# Designing a minibinder for a ketosteroid isomerase-like protein

A phenylalanine stands out on the largely helical, hydrophobic site targeted here, on a ketosteroid isomerase-like protein from Streptosporangiales. Both helices of the starting 72-residue minibinder lean against its ring.

Target: MSFAMLLVMEELSPPERVALVLHDVFALPFDEIAEVLGTTSAASRKLASRARGRIAKARRRQPPSKAETAEALQAFKAAAQAGDLARLVELLHPEAVYVVDGGGRVTAARMPVHGGERVATLAIRVVLQARPDSIELIELNGEPALAAHRDGALLWVDTVELVDGRIVAIRRVANPEKIGHI

Starting binder: ETEEERRRFLEELIEFADFFFFFYFYFLFYDDDGSHEFHEDVFGIFRRLERLFQEFLREWRRRRRRAKEEAA

Co-folded model of the target and the binder:
Amino acid sequence: MSFAMLLVMEELSPPERVALVLHDVFALPFDEIAEVLGTTSAASRKLASRARGRIAKARRRQPPSKAETAEALQAFKAAAQAGDLARLVELLHPEAVYVVDGGGRVTAARMPVHGGERVATLAIRVVLQARPDSIELIELNGEPALAAHRDGALLWVDTVELVDGRIVAIRRVANPEKIGHI
Amino acid sequence: ETEEERRRFLEELIEFADFFFFFYFYFLFYDDDGSHEFHEDVFGIFRRLERLFQEFLREWRRRRRRAKEEAA
Repeated sequence: MSFAMLLVMEELSPPERVALVLHDVFALPFDEIAEVLGTTSAASRKLASRARGRIAKARRRQPPSKAETAEALQAFKAAAQAGDLARLVELLHPEAVYVVDGGGRVTAARMPVHGGERVATLAIRVVLQARPDSIELIELNGEPALAAHRDGALLWVDTVELVDGRIVAIRRVANPEKIGHI
Repeated sequence: ETEEERRRFLEELIEFADFFFFFYFYFLFYDDDGSHEFHEDVFGIFRRLERLFQEFLREWRRRRRRAKEEAA
């Protein structure tokens, strides 16, 4: 779930999110919710129903195949190495997130960058700054990932989450001994 | 109580509810990963936030009730 579900939550409108939480968590009747939101009881019910449906659908979404994930990673790698910003933006969801995981050391930094354009820009900048001599598709616990090396040293490993063929999240595990490069 | 004061109170209530939405649903899905260390702290924060929001709701209902009495 994690980043795909968070994306669905962010795509809901504020009134949809508020209507759902007020009703489902705090048990307010819809006529009171309507007063809070400045709308009708019927409209408030629809807001909550749409939010609940979106969340339920996201929970039932079938995960992508390993082949689909590997294809997305290869396309991402190629675009990043080429500095092809437009292509990276096409591969990313507009609300894509980039999270750095230092092996459990930086839990709050798992969501430091939001937005497909910002993520694409960051991806190109990191490649230019770190200058890896290879970025290769590997398997990590049976799942596709990208591993970047320089001079035989691992710099980072990237995994992705896909929704409808677009990258919605990139999780990077960075080598802490290479902090000055990442 | 003025119209501006009522509007500001509702805006604060709405903003708090929206914040609570993200916290509540993030908490539910993160806990499925089995991190007991994280979920203990999050439970405490959640319950504190829940209590604060319940107080907002009580105050809103108090103001709502008073406004209806003045209109009658």

All structures and binding changes below come from a computational model, and none has been observed experimentally. Each variant mutates the running best binder, initially the starting design, and is compared with it.

## L28E and F53L

Problem: What do L28E in the binder's loop and F53L in helix 2 do?

Solution: The pair is predicted to be beneficial and becomes the running best. Leu28 had no steady contact, whereas Glu28 forms a salt bridge with target Arg59. The smaller Leu53 keeps target Phe26 but gives up target Leu22, which binder Leu57 picks up. The new charge pair may explain the gain, though neither mutation is isolated.

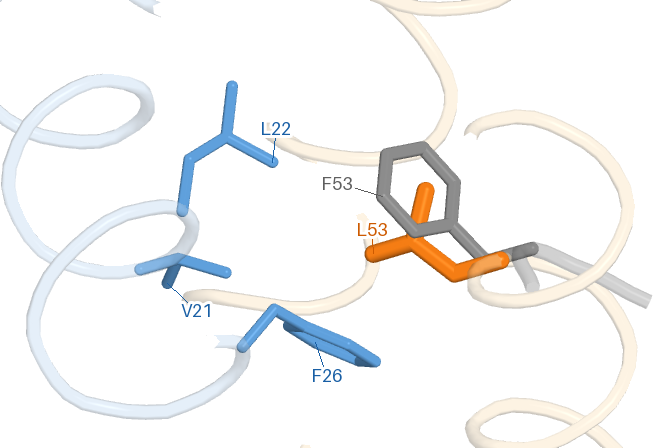
F53L beside target Val21, Leu22 and Phe26, with the old side chain gray, the new one orange and the target blue. The close-ups each come from a single predicted structure, whose polar contacts are dashed; some don't hold up in repeat predictions, and the text doesn't count them.

## D18G and F22M

Problem: How does helix 1 respond to D18G with F22M?

Solution: The predicted effect is strongly negative, and no reliable complex emerges. Glycine cannot reproduce Asp18's salt bridge to target Arg17 and favors helices poorly. Methionine removes a ring that lay against target Leu6, Met9, Glu10 and Arg17. Either change could be responsible.

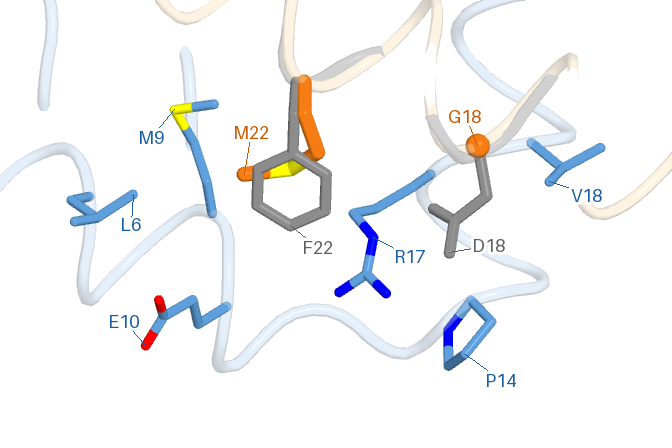
D18G and F22M, overlaid on the earlier pose, near target Met9, Glu10 and Arg17.

## D18L and D33R

Problem: What follows from D18L in helix 1 and D33R in the loop?

Solution: This variant comes out far behind in the prediction, with its placement uncertain. Asp33 had no steady contact, so suspicion falls on Leu18, which cannot pair with the charge of target Arg17.

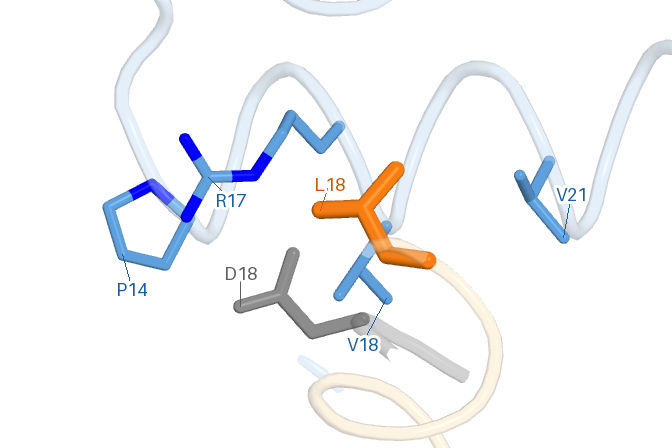
D18L, overlaid on the earlier pose, near target Pro14, Arg17 and Val18.

## Y26F and L57I

Problem: Do Y26F in helix 1 and L57I in helix 2 matter?

Solution: Together they are predicted to be neutral, and the running best stands. Binder residue 26 touches target Met1 with or without its hydroxyl. Ile57 loses target Leu22 but retains target Phe26 and Leu28, apparently enough hydrophobic contact.

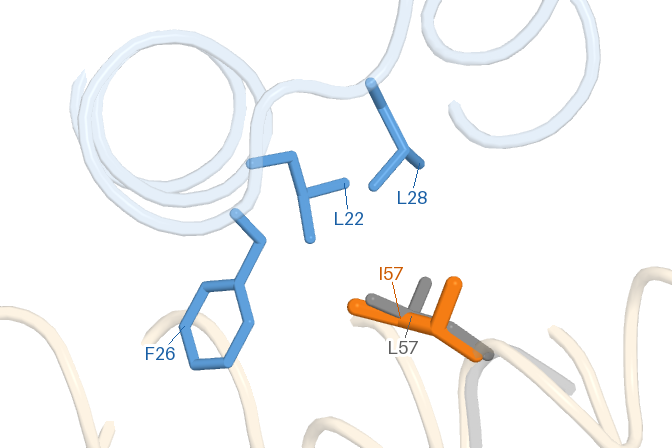
L57I beside target Leu22, Phe26 and Leu28.

## Y30D and E50V

Problem: What happens with Y30D in the loop and E50V in helix 2?

Solution: The predicted effect is positive, and both are carried forward. Asp30 makes a salt bridge to target Arg59, where tyrosine had no lasting contact. Val50 meets target Phe26 as glutamate did, but offers the ring an uncharged, hydrophobic surface. Either could help.

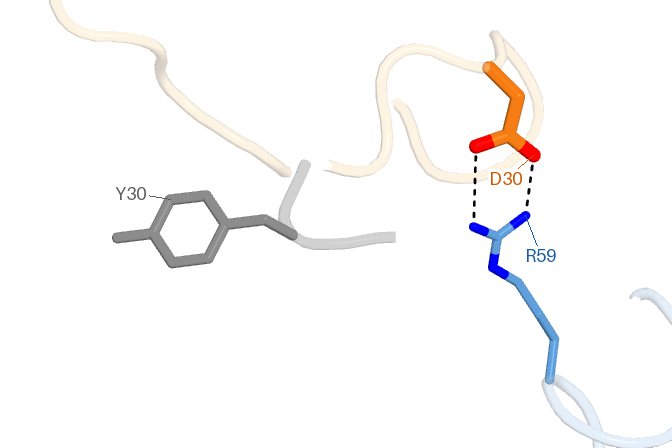
Y30D near target Arg59, with the old binder overlaid on the new pose.

## F20I and F25M

Problem: How does helix 1 fare with F20I and F25M?

Solution: The pair is predicted to be strongly deleterious. Ile20 holds target Val21 and Phe26 but loses Val25. Met25 keeps target Met9 and Ile55 while trading Leu20 for Met5 and Val8. Binder Phe22 also slips off target Glu10 and Arg17, suggesting that aliphatic replacements seat the helix less well.

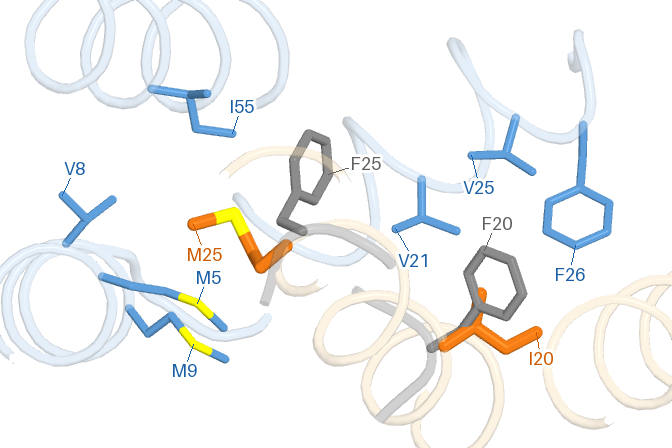
F20I and F25M among target Met9, Val21, Val25, Phe26 and Ile55.

## L10P and R64K

Problem: What do L10P in helix 1 and R64K in helix 2 bring?

Solution: The variant falls far behind in the prediction. Pro10 only grazes target Val36, which leucine rested against, and proline tends to disrupt helices. Arg64 bridged target Glu32 and Glu35, while lysine pairs only with Glu35. Both losses may contribute.

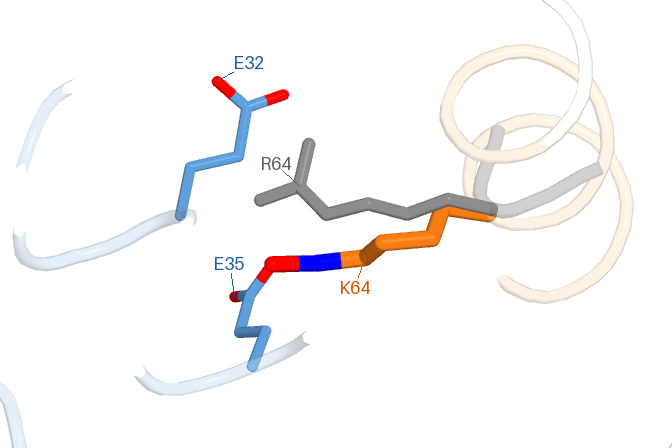
R64K beside target Glu32 and Glu35.

## F21G and R64L

Problem: What is the effect of F21G in helix 1 with R64L in helix 2?

Solution: It is predicted to be strongly negative, leaving no dependable binding arrangement. Glycine removes the ring nestled among target Met9, Leu12, Arg17 and Val21. Leucine cannot form Arg64's salt bridges to target Glu32 and Glu35. Their separate costs are unknown.

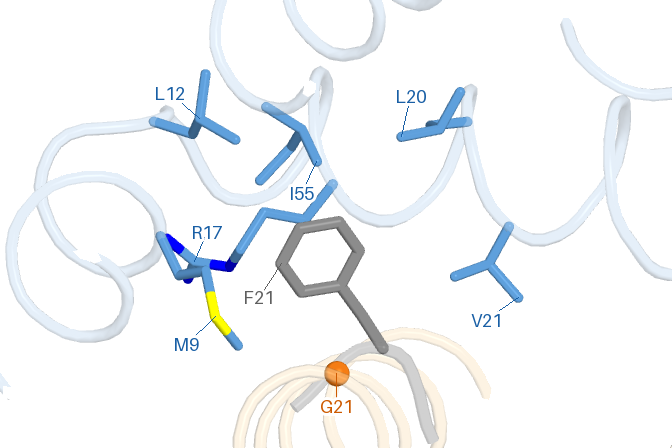
F21G, overlaid on the earlier pose, near target Met9, Leu12, Arg17 and Val21.

## Y24L

Problem: How does Y24L alone, in helix 1, compare?

Solution: It is predicted to be highly deleterious, and the binder cannot be placed with confidence. Tyr24 touched only target Val25, which leucine should also suit chemically, so the contacts do not explain so large a loss.

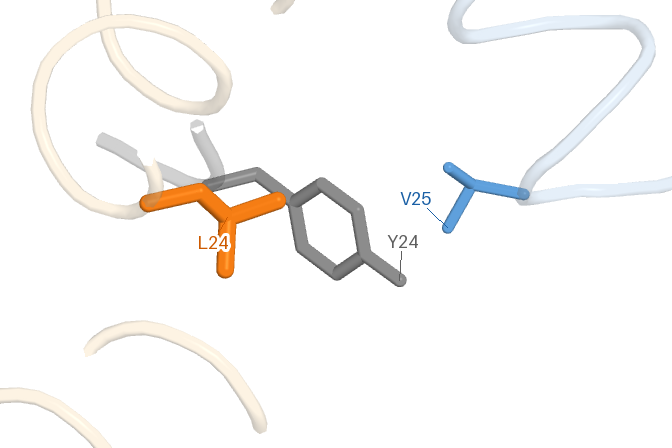
Y24L, overlaid on the earlier pose, near target Val25.

## W60K

Problem: What does W60K do in helix 2?

Solution: The predicted effect is sharply negative, with no trustworthy complex. Trp60 lay across target Glu32, Glu35 and Val36. Lysine complements the glutamates' charge, but this spot seems to need the broad tryptophan ring more.

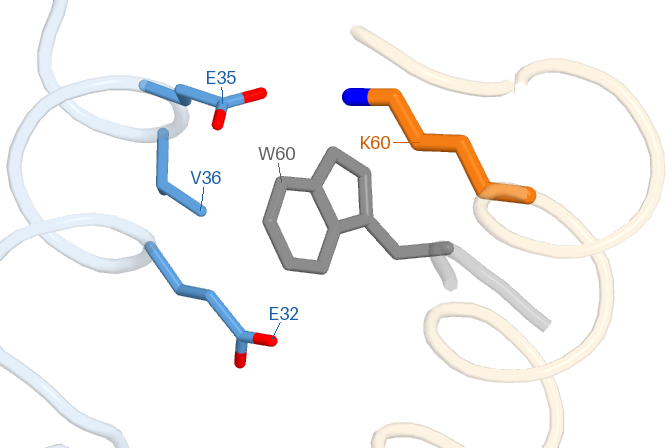
W60K, overlaid on the earlier pose, near target Glu32, Glu35 and Val36.

## I14R

Problem: What comes of I14R in helix 1?

Solution: It comes out ahead in the prediction and becomes the running best. Like isoleucine, Arg14 rests against target Val36 and Leu37, and it adds a hydrogen bond to the Val36 backbone. A long nonpolar stem with a polar tip probably suits this helix end, where backbone carbonyls tend to be exposed.

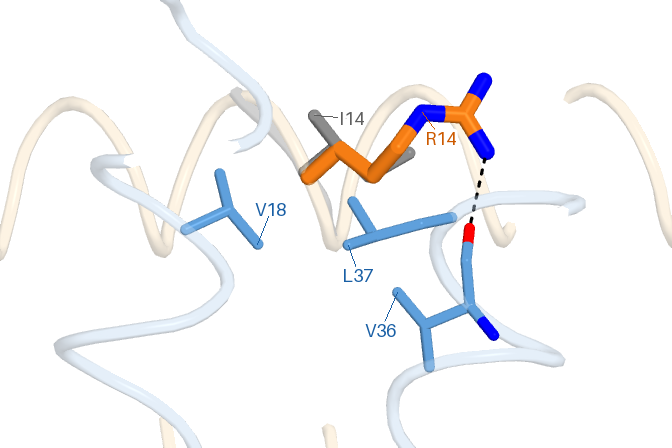
I14R beside target Val18, Val36 and Leu37.

## E28Y and W60M

Problem: How do E28Y in the loop and W60M in helix 2 perform?

Solution: They are predicted to be strongly deleterious. Glu28, by now hydrogen-bonded to the backbone of target Met1, gives way to a tyrosine with no steady contact. Met60 loses tryptophan's hold on target Glu32, Glu35 and Val36, and binder Asp30 releases target Arg59. As with W60K, a flexible chain seems a poor substitute for the ring, though E28Y may share the cost.

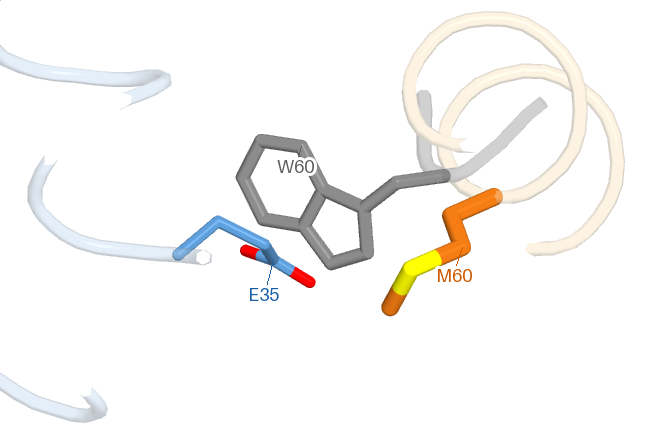
W60M near target Glu35, with the old binder overlaid on the new pose.

## F22Y and F25M

Problem: What does pairing F22Y with F25M do to helix 1?

Solution: The pair comes out behind in the prediction. Tyr22 gains a hydrogen bond to target Arg17 but loses target Glu10. Met25 gives up target Leu20 and a backbone hydrogen bond to target Arg59, and binder Asp30's salt bridge disappears. These losses apparently outweigh the new bond.

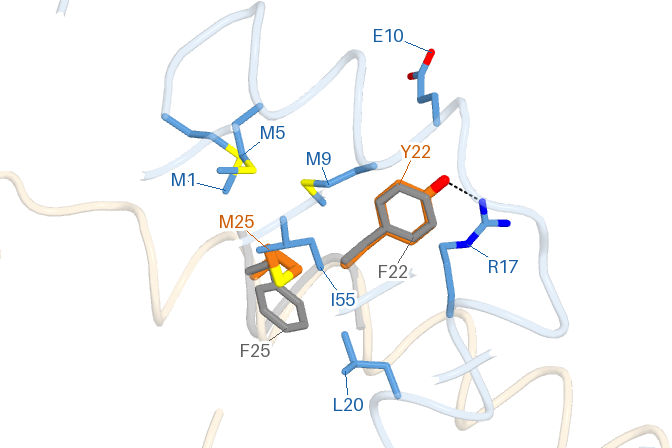
F22Y and F25M among target Met9, Glu10, Arg17, Leu20 and Ile55.

## R14F and F25H

Problem: Where do R14F and F25H, both in helix 1, leave the design?

Solution: Far behind in the prediction, without a credible docked position. Phe14 lacks the polar tip that bonded to the backbone of target Val36. Histidine, smaller and more polar than Phe25, probably suits target Met9, Leu20 and Ile55 poorly.

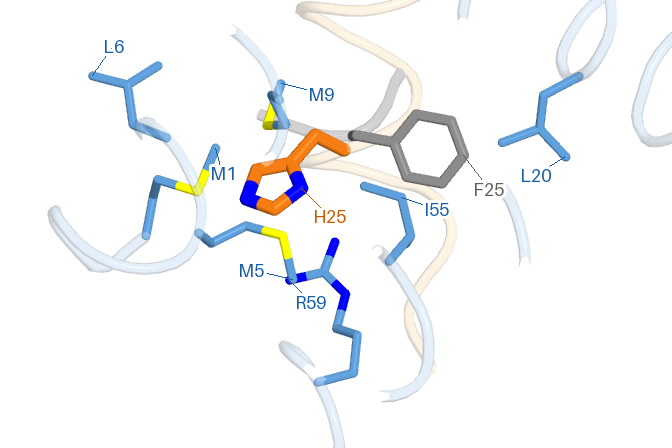
F25H, overlaid on the earlier pose, near target Met9, Leu20 and Ile55.

## D18L and F20I

Problem: What happens when D18L and F20I are combined in helix 1?

Solution: The predicted effect is strongly negative, and the complex is uncertain. The binder loses both the acid that paired with target Arg17 and the ring spanning target Val21, Val25 and Phe26. Each mutation appeared in an earlier unfavorable variant, but neither is tested alone.

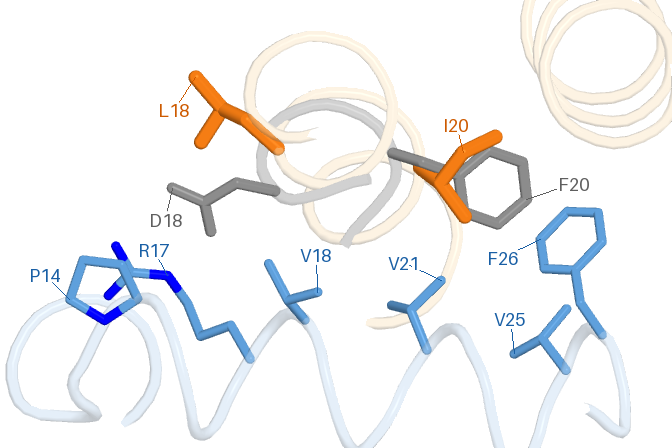
D18L and F20I, overlaid on the earlier pose, near target Arg17, Val21, Val25 and Phe26.

## F25S and R64A

Problem: How do F25S in helix 1 and R64A in helix 2 fare?

Solution: They are predicted to be highly deleterious. Ser25 keeps target Met9 but loses Leu20, Ile55 and Arg59, while Ala64 no longer reaches target Glu32 or Glu35. Binder Phe29 gains contact with target Met9 and Ile55, apparently without making up for the shortened side chains.

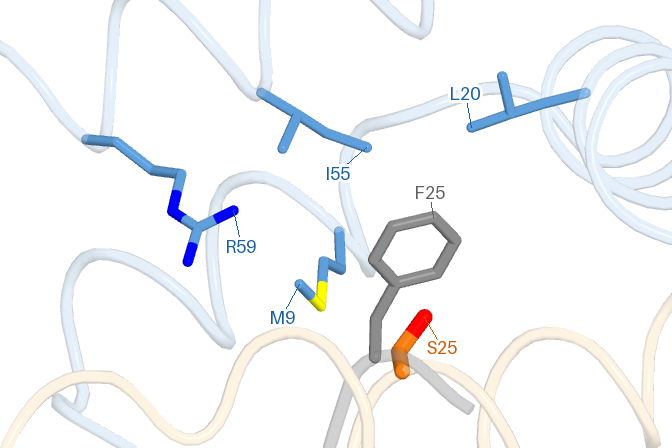
F25S near target Met9, Leu20, Ile55 and Arg59.

## L13F and Y26F

Problem: What do L13F and Y26F in helix 1 change?

Solution: The predicted effect is negative, so the running best stays. Phe13 keeps target Val36 and adds target Leu22, but binder Leu57 loses target Leu22 and Phe26. Binder residue 26 still touches target Met1. Since Y26F belonged to a neutral variant earlier, crowding by Phe13 is the likelier cause.

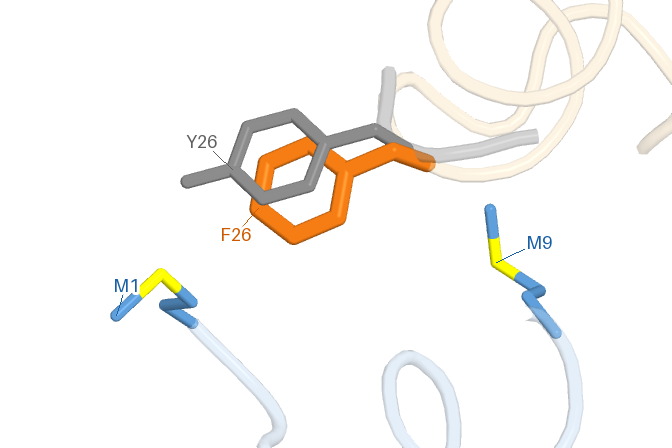
Y26F beside target Met1 and Met9.

## The resulting design

The best design carries I14R, L28E, Y30D, E50V and F53L. It comes out far ahead of the start in the prediction, with a confidently modelled interface.

Final binder: ETEEERRRFLEELREFADFFFFFYFYFEFDDDDGSHEFHEDVFGIFRRLVRLLQEFLREWRRRRRRAKEEAA

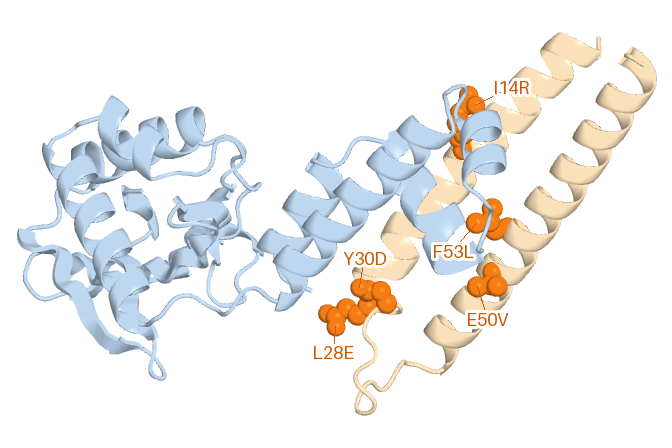
The whole final complex, with the target pale blue, the binder pale orange and side chains that differ from the start as orange spheres.

## What this target wants

The predictions favor an aromatic face on binder helix 1, with Phe20, Phe21, Phe22, Tyr24 and Phe25 covering target Met9, Leu20, Val21, Val25, Phe26 and Ile55. On helix 2, they favor aliphatic side chains at 50, 53 and 57 around target Phe26, and Trp60 across target Glu32, Glu35 and Val36.

Around this core, they favor matched polar partners: binder Asp18 for target Arg17, Glu28 and Asp30 toward target Met1 and Arg59, Arg61 and Arg64 for the target's glutamates, and Arg14 for the backbone of target Val36.

They disfavor shrinking the interface rings, removing those charge pairs, placing proline or glycine in helix 1, and adding bulk at 13. The evidence is clearest for Arg14, Tyr24 and Trp60, the only positions mutated on their own.